# Minibinder design against a putative single-stranded DNA-binding protein

The target is a putative single-stranded DNA-binding protein from a viral metagenome.

Target sequence: MNYNLAVLGGNLTRDPELRYTSNGQAVVDMSLAVNRRYSLDGEKKSEVSFFNIVAWGKQAEACANYLAKGSSVLVEGRLQQDTWEKDGQKRSAVKVIANRVEFLGGKKDKDEYYEDKERQQERKEEPVKDEEDESIPF

Starting binder sequence: GIKDLMKRLEYILDNVKDPDDKIVKEVRSLVRRLAKEVKKLDDEDIRFDFLILAWDAYNLLQYDDTIMEAMKAVN

Predicted starting complex, target first:
Amino acid sequence: MNYNLAVLGGNLTRDPELRYTSNGQAVVDMSLAVNRRYSLDGEKKSEVSFFNIVAWGKQAEACANYLAKGSSVLVEGRLQQDTWEKDGQKRSAVKVIANRVEFLGGKKDKDEYYEDKERQQERKEEPVKDEEDESIPF
Amino acid sequence: GIKDLMKRLEYILDNVKDPDDKIVKEVRSLVRRLAKEVKKLDDEDIRFDFLILAWDAYNLLQYDDTIMEAMKAVN
């Protein structure tokens, strides 16, 4: 059997961290918050899960150029389990290796759209003018 | 208050890459204290902000169990 697929939609918790390997290949580290919303006893509840995401190559550079903390994305990829030892104890974690990162638009993508040169003038920072960029109304 | 605790935690997360034992203990303490206050408030925005910081702390401490338990308590 050779099957490993993860599909996650959510928002970045930080700006992407772009770096390059010794061979010059781009790699980006991202952190994704994924909400689960449900009802319990007539009350709306939510739960959030966090995932470390890795992307490679020109996709990694695109992520770093166009995404920022809060950006909405859909990630399709595979789960990879890493293991290591720290202070004599074995540790393991799962990360997502992205095959595809879809940029869904969001509150703020690298301030270039809303806050280019105006940041130095103390302009309004609220995105009240861009209601079409609201998060999912659920 | 919650703001002071979040500011201290955020400072550590921004400035420390390889925490010594003293910093590890401080991060654990900050996260535990924040989790108690966040749980009392029942404010979804503050809870989300805390969980982001705690997730960063979790990664900094290389998946520390204390951090994960605090996150579960408010999630």

Every structure and binding outcome described here is a computational prediction, not a measurement.

## Trial 1: I52->V, D56->N

The binder mutations I52->V and D56->N, both in helix 3, are predicted to stabilize the complex relative to the starting design. The smaller valine still rests against target T13 and F50. N56 gives up the aspartate's salt bridge to target R14 but stays against that residue and hydrogen-bonds to T13, including its backbone. An amide can donate hydrogen bonds, which may suit this target loop.

Elsewhere, binder E10 and D65 gain salt bridges to target K69 and R91, respectively, while binder N75 loses its packing against target E47 and V48. Both mutations are kept, and this design becomes the parent for further mutation.

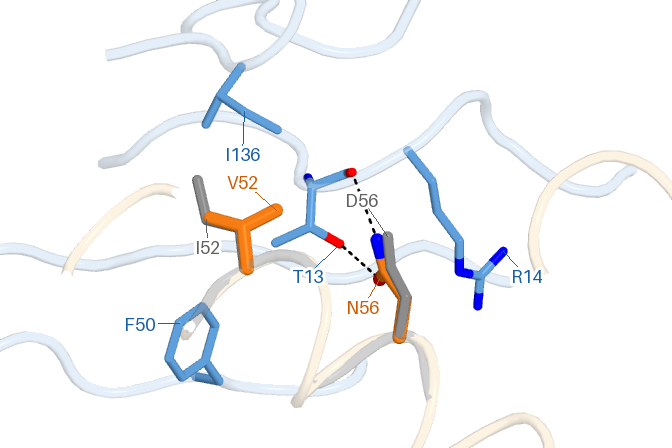
I52->V and D56->N near target T13, R14 and F50, with the old binder overlaid on the new pose, old side chains in gray, new ones in orange and target residues in blue. Only one of the repeated predictions is pictured each time, with dashes for its possible hydrogen bonds; the description keeps to bonds found in a majority of the models.

## Trial 2: D45->E, Y63->W, D65->E

With D45->E, Y63->W and D65->E, the design is less likely to bind than the parent, by the model. Binder Y63, in a loop, lies against target W84 and A93 and uses its backbone to hydrogen-bond to target R91. Tryptophan only grazes the first two and loses the bond, and the binder shifts. Binder E65 keeps the R91 salt bridge and position 45 has no stable contact either way, so the bulkier ring is the likeliest cause.

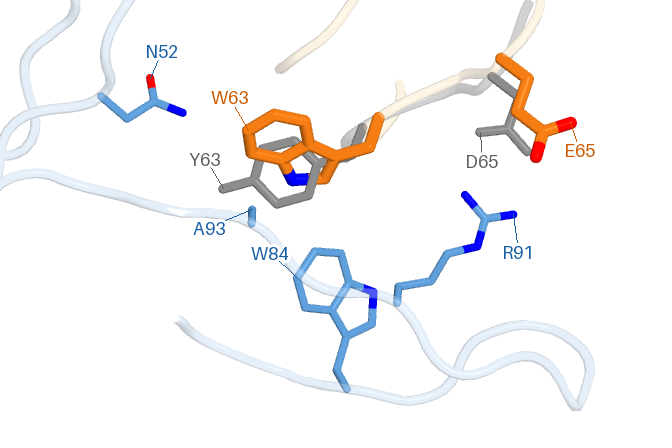
Y63->W and D65->E beside target N52, W84, R91 and A93.

## Trial 3: N56->H, N59->S

N56->H together with N59->S is predicted to destabilize the complex. Histidine hydrogen-bonds to target T13 and R14 but lacks asparagine's bond to the T13 backbone. One turn along helix 3, serine loses the bond that N59 makes to target N52, probably because it is too short. The binder moves, and its E10 and D65 salt bridges break.

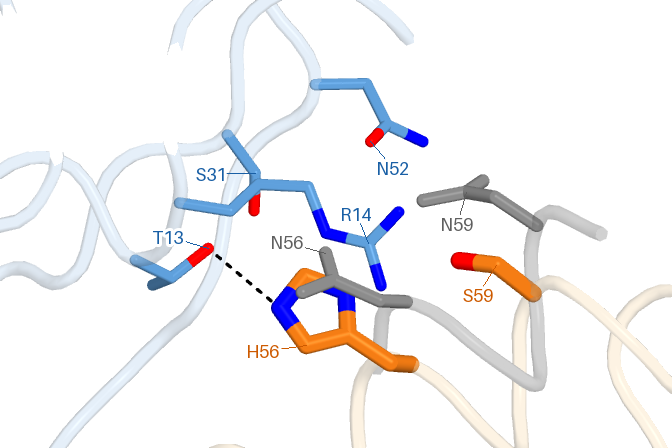
N56->H and N59->S with target T13, R14, S31 and N52.

## Trial 4: E44->K, D65->L

E44->K and D65->L make binding far less likely in the model. E44, in helix 3, hydrogen-bonds to target S46, and D65, in helix 4, pairs with target R91. Neither replacement finds a steady partner. Binder R47 also loses its bonds to S46, and binder N56 its bond to the target T13 backbone. New hydrogen bonds from binder Q62 and Y63 apparently do not compensate.

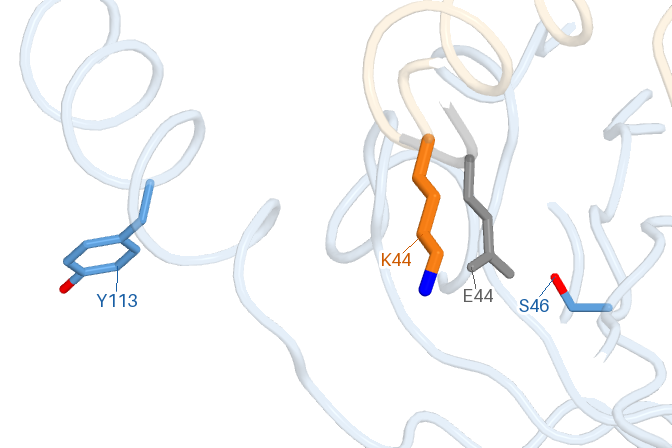
E44->K with target S46 and Y113.

## Trial 5: D43->E, L51->I

The pair D43->E and L51->I is predicted to destabilize the complex severely. In the parent, loop residue D43 has no lasting contact, while L51 in helix 3 sits against target V48 and F50. The mutant cannot be placed reliably on the target, so its contacts are unknown. Isoleucine branches closer to the backbone than leucine and may fit this hydrophobic patch poorly.

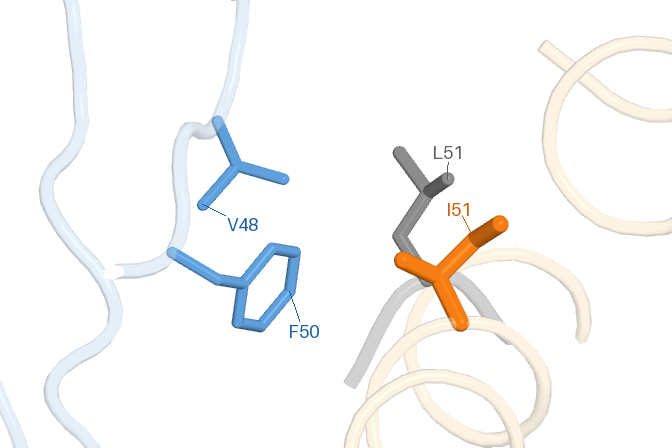
L51->I with target V48 and F50.

## Trial 6: D45->E, W55->L

After D45->E and W55->L, the model finds the design much less likely to bind. The parent's W55, in helix 3, covers target F50, F51 and N52 and hydrogen-bonds to target S31, whereas D45 has no steady partner. No dependable binding arrangement emerges for the mutant. Leucine has neither the indole's broad face nor its hydrogen-bond donor, which plausibly explains the loss.

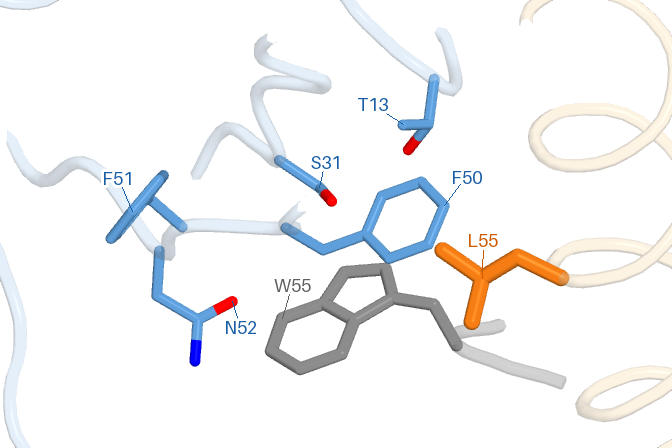
W55->L among target T13, S31, F50, F51 and N52.

## Trial 7: W55->M, N56->T, Y63->N

Combining W55->M, N56->T and Y63->N is predicted to destabilize the complex greatly. The parent residues engage three neighboring parts of the target: the strand around F50, the loop at T13 and R14, and the W84 and A93 patch. The mutant's placement is again uncertain. Removing two aromatic rings probably costs much of the packing, though the three effects cannot be separated.

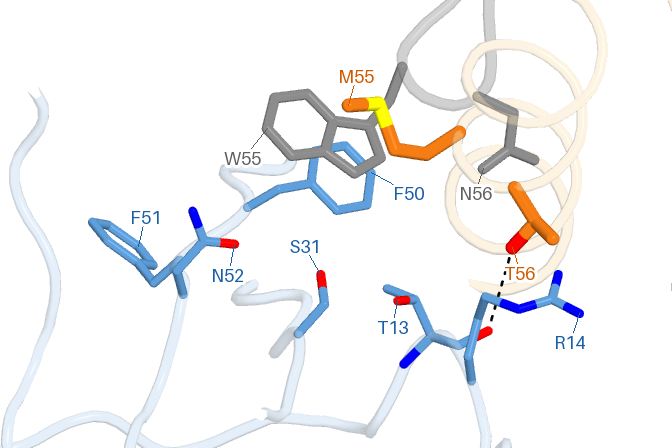
W55->M and N56->T among target T13, R14, S31, F50, F51 and N52.

## Trial 8: L51->V, W55->Y

L51->V with W55->Y leaves the design far less likely to bind, by the model. Valine still touches target V48 and F50, but tyrosine keeps only F50 from the tryptophan's partners, losing target S31, F51 and N52. The binder repositions, gaining helix 1 contacts with target D111 and E118 while losing hydrogen bonds to target S46. An aromatic ring alone may not be enough at position 55, although the shorter valine could contribute.

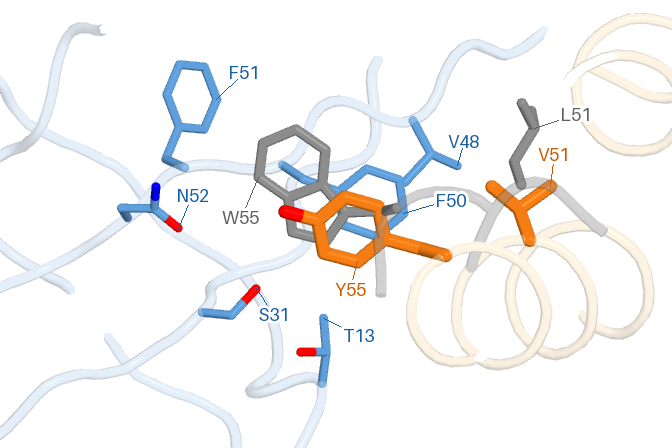
L51->V and W55->Y near target S31, V48, F50, F51 and N52.

## Trial 9: K3->Y, D4->E, F48->Y

K3->Y, D4->E and F48->Y leave the design more likely to bind, by the model. In helix 1, K3 only brushes target E125, whereas Y3 lies against target Y114 and E115 and bonds through its backbone to target E118. Position 4 gains a marginal contact with E118. In helix 3, Y48 preserves the phenylalanine's packing with target A33 and V48.

The pose adjusts, and binder W55 gains a hydrogen bond to target N52. The ring at position 3 may help by extending the interface onto the target's helical segment, but its effect is not isolated. All three mutations enter the parent.

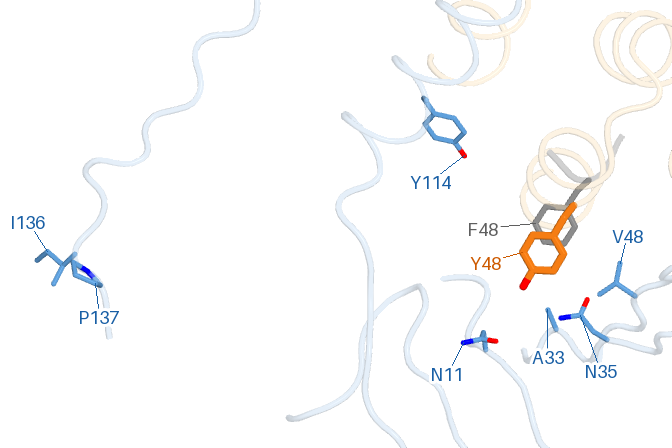
F48->Y near target N11, A33, N35, V48 and Y114.

## Trial 10: K7->R, L13->V

The helix 1 mutations K7->R and L13->V are predicted to stabilize the complex. Neither original residue holds a steady contact. R7 forms a salt bridge with target E118, perhaps helped by arginine's reach and broad charged group. V13 hydrogen-bonds to target R14 through its own backbone, so any role for the valine side chain is probably indirect. Both are carried forward.

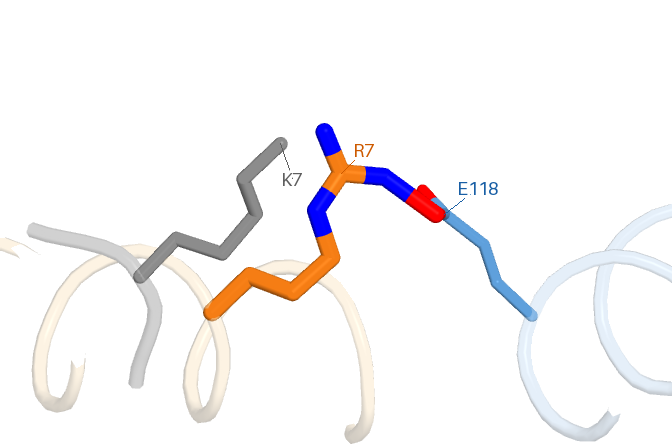
K7->R with target E118.

## Trial 11: E44->K, L51->A, M71->S

E44->K, L51->A and M71->S are together predicted to destabilize the complex strongly. Alanine keeps the leucine's contact with target F50 but no longer reaches target V48. In helix 4, serine loses the methionine's contact with F50, and binder position 44 loses its faint contacts with target K44, K45 and S46. The binder shifts, and its Y48, W55 and N56 all shed interactions. Thinner hydrophobic cover around F50 is a reasonable explanation, though E44->K may share the blame.

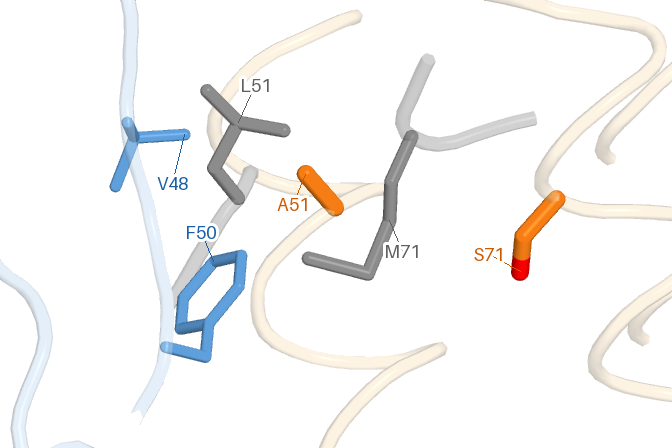
L51->A and M71->S with target V48 and F50.

## Trial 12: Y48->F, D65->E

With Y48->F and D65->E, modelled binding becomes less likely. Phenylalanine meets target A33 and V48 just as tyrosine does, while E65 makes only glancing contact with target R91 in place of a salt bridge. As the pose changes, hydrogen bonds from binder W55 to target N52 and from binder N59 to target S31 disappear. Either the missing hydroxyl or the longer acid could be responsible.

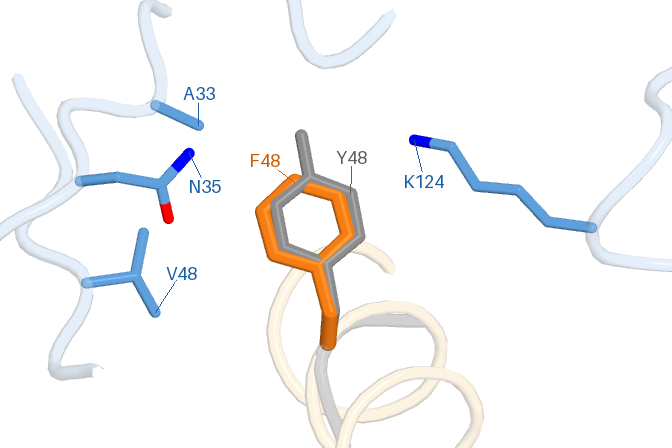
Y48->F near target A33, N35 and V48, with the old binder overlaid on the new pose.

## Trial 13: R32->I, N56->L, T66->F

For R32->I, N56->L and T66->F, the prediction is a much less stable complex. Positions 32 and 66, in helices 2 and 4, have no steady target contact before or after. Leucine remains against target R14, but its side chain cannot replace asparagine's hydrogen bonds to target T13. The binder moves, and its W55 and N59 lose hydrogen bonds too. This is consistent with the T13 loop needing a polar partner.

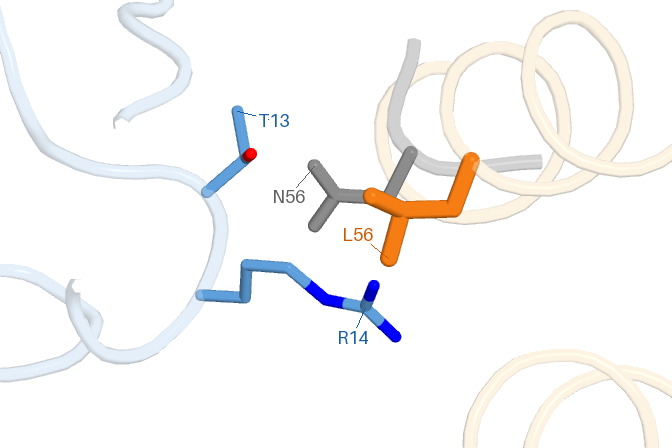
N56->L with target T13 and R14.

## Trial 14: K36->R, L51->T

A design carrying K36->R and L51->T is far less likely to bind, according to the model. Position 36, in helix 2, does not engage the target with either residue. Threonine, like alanine earlier, touches target F50 but misses target V48. In the altered pose, binder Y48 leaves target A33 and binder W55 leaves target F51. Every replacement of L51 so far accompanies a large predicted loss, suggesting that leucine's shape matters as well as its hydrophobicity.

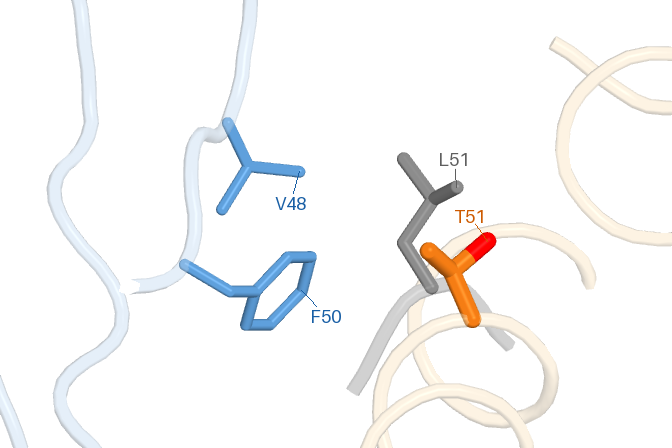
L51->T with target V48 and F50.

## Trial 15: E10->R, Y48->W

E10->R plus Y48->W is predicted to destabilize the complex sharply. E10, in helix 1, sits near the like-charged target D111 but forms a salt bridge with target K69. Arginine instead puts a positive charge beside that lysine. W48 keeps target A33 and V48 and adds target N35, yet the binder shifts and its W55 loses the bond to target N52. Charge repulsion and the larger ring may both contribute.

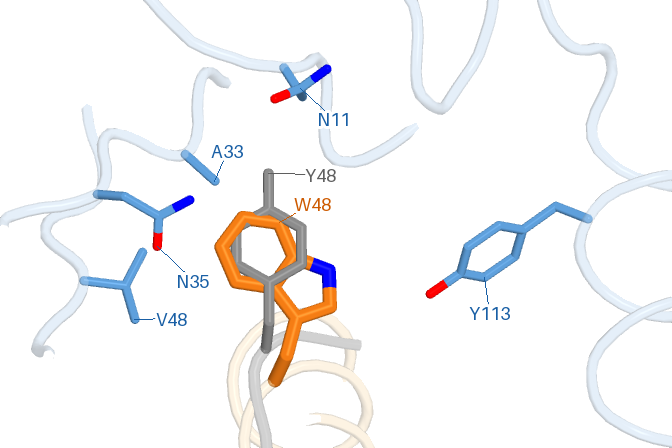
Y48->W among target N11, A33, N35, V48 and Y113.

## Trial 16: R32->Q, Y48->K

R32->Q and Y48->K lower the modelled likelihood of binding. Position 32 still has no steady partner. Lysine trades the ring's packing against target A33 and V48 for a hydrogen bond to target S46, and it approaches the positive target R37 as the pose changes. Lost packing and repulsion probably outweigh the new bond.

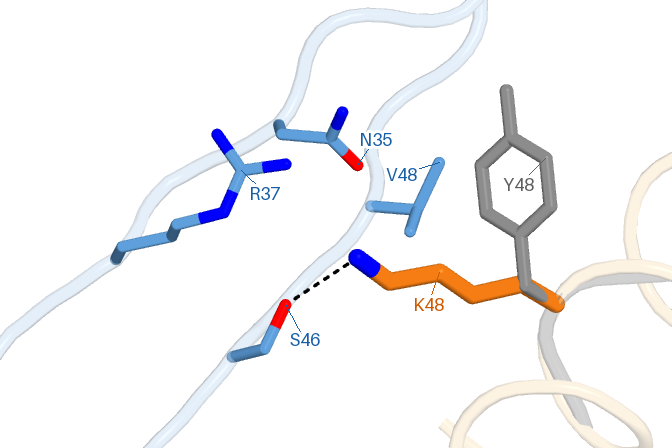
Y48->K near target N35, R37, S46 and V48, with the old binder overlaid on the new pose.

## Trial 17: Y48->H, Q62->E

Introducing Y48->H and Q62->E is predicted to destabilize the complex. Histidine stays against target V48 and hydrogen-bonds to target N35, but it loses target A33. Loop position 62 only skims target K86 in either form, so the added charge yields no salt bridge. The smaller, more polar ring may cover this patch less well than tyrosine.

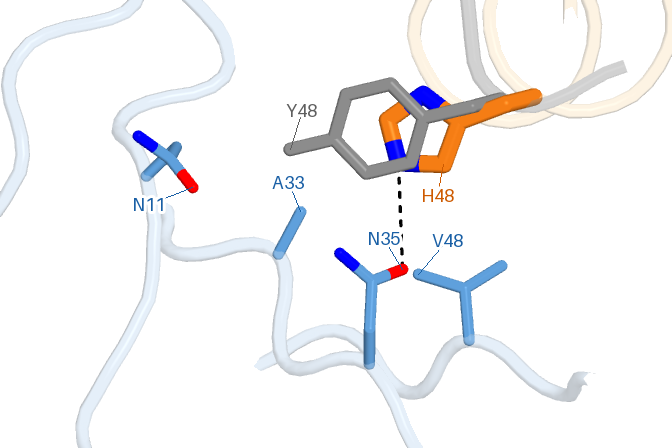
Y48->H with target N11, A33, N35 and V48.

## Trial 18: E44->D, D65->S

E44->D and D65->S give a design that the model considers less likely to bind. The shorter D44 loses the light contacts with target K44, K45 and S46, serine loses the salt bridge to target R91, and the binder shifts. The missing charge pair seems the larger cost, though neither mutation is tested alone.

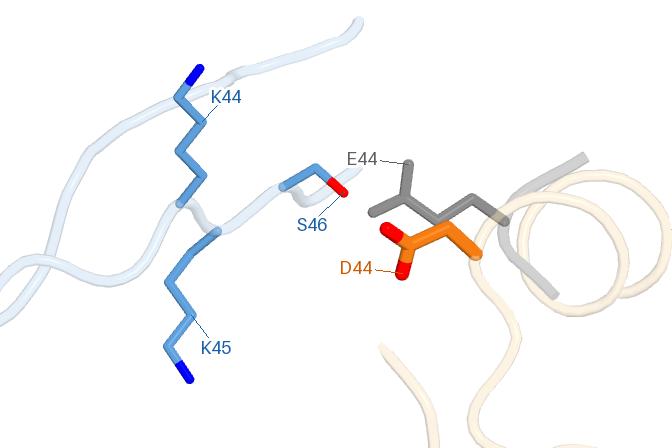
Binder E44->D beside target K44, K45 and S46.

## Trial 19: R33->E, Q62->L

R33->E and Q62->L leave the predicted stability of the complex essentially unchanged. Binder position 33, in helix 2, has no steady contact with either charge, and leucine at 62 gives up only a fleeting touch of target K86. Although the pose moves, these side chains appear to contribute little. The parent is retained.

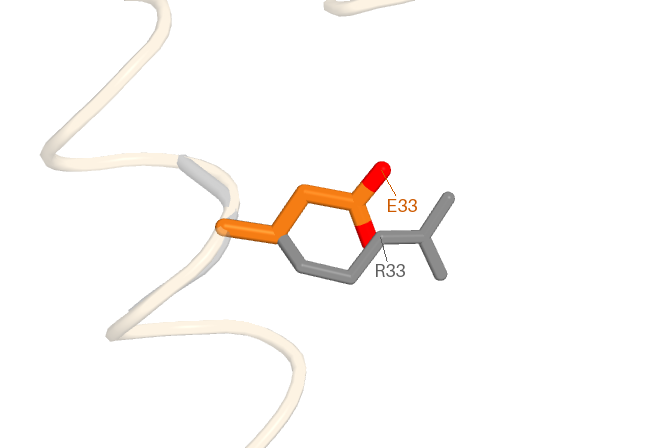
R33->E, with the old binder overlaid on the new pose and no target residue near enough to draw.

## The final design

The best design is the one from trial 10, which the model finds far more likely to bind than the start. It carries K3->Y, D4->E, K7->R, L13->V, F48->Y, I52->V and D56->N.

Final binder sequence: GIYELMRRLEYIVDNVKDPDDKIVKEVRSLVRRLAKEVKKLDDEDIRYDFLVLAWNAYNLLQYDDTIMEAMKAVN

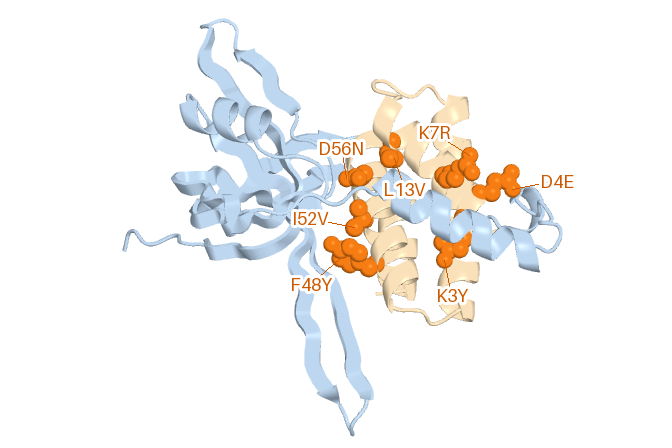
The whole final complex, with the target in pale blue, the binder in pale orange and side chains that differ from the start as orange spheres.

## What this target wants from a binder

The predictions favor a hydrophobic face on binder helix 3, laid across the target's strands. It has tyrosine at 48 against target A33 and V48, leucine at 51 against target V48 and F50, and valine at 52 against target T13 and F50. Tryptophan at 55 spans target F50 through N52 and hydrogen-bonds to target S31 and N52. Binder M71 adds cover over F50, and binder Y63 fits target W84 and A93. Because mutations come in groups, each single-position preference is an inference.

Around this core, the model favors matched polar partners: asparagine at 56 for target T13 and its backbone, asparagine at 59 for target S31 and N52, and aspartate at 65 for target R91. Helix 1 widens the interface with tyrosine at 3 against target K117, E118 and Q121, arginine at 7 for target E118, and acids at 10 and 14 for target K69.

The predictions argue against shortening or rebranching binder L51, shrinking W55, enlarging Y63, or exchanging the packing at 48 for a hydrogen bond. They also disfavor a nonpolar residue at 56, losing the acid at 65, lysine at binder position 44, and positive charge beside target K69 or R37. Binder positions 33 and 62 appear more tolerant of change.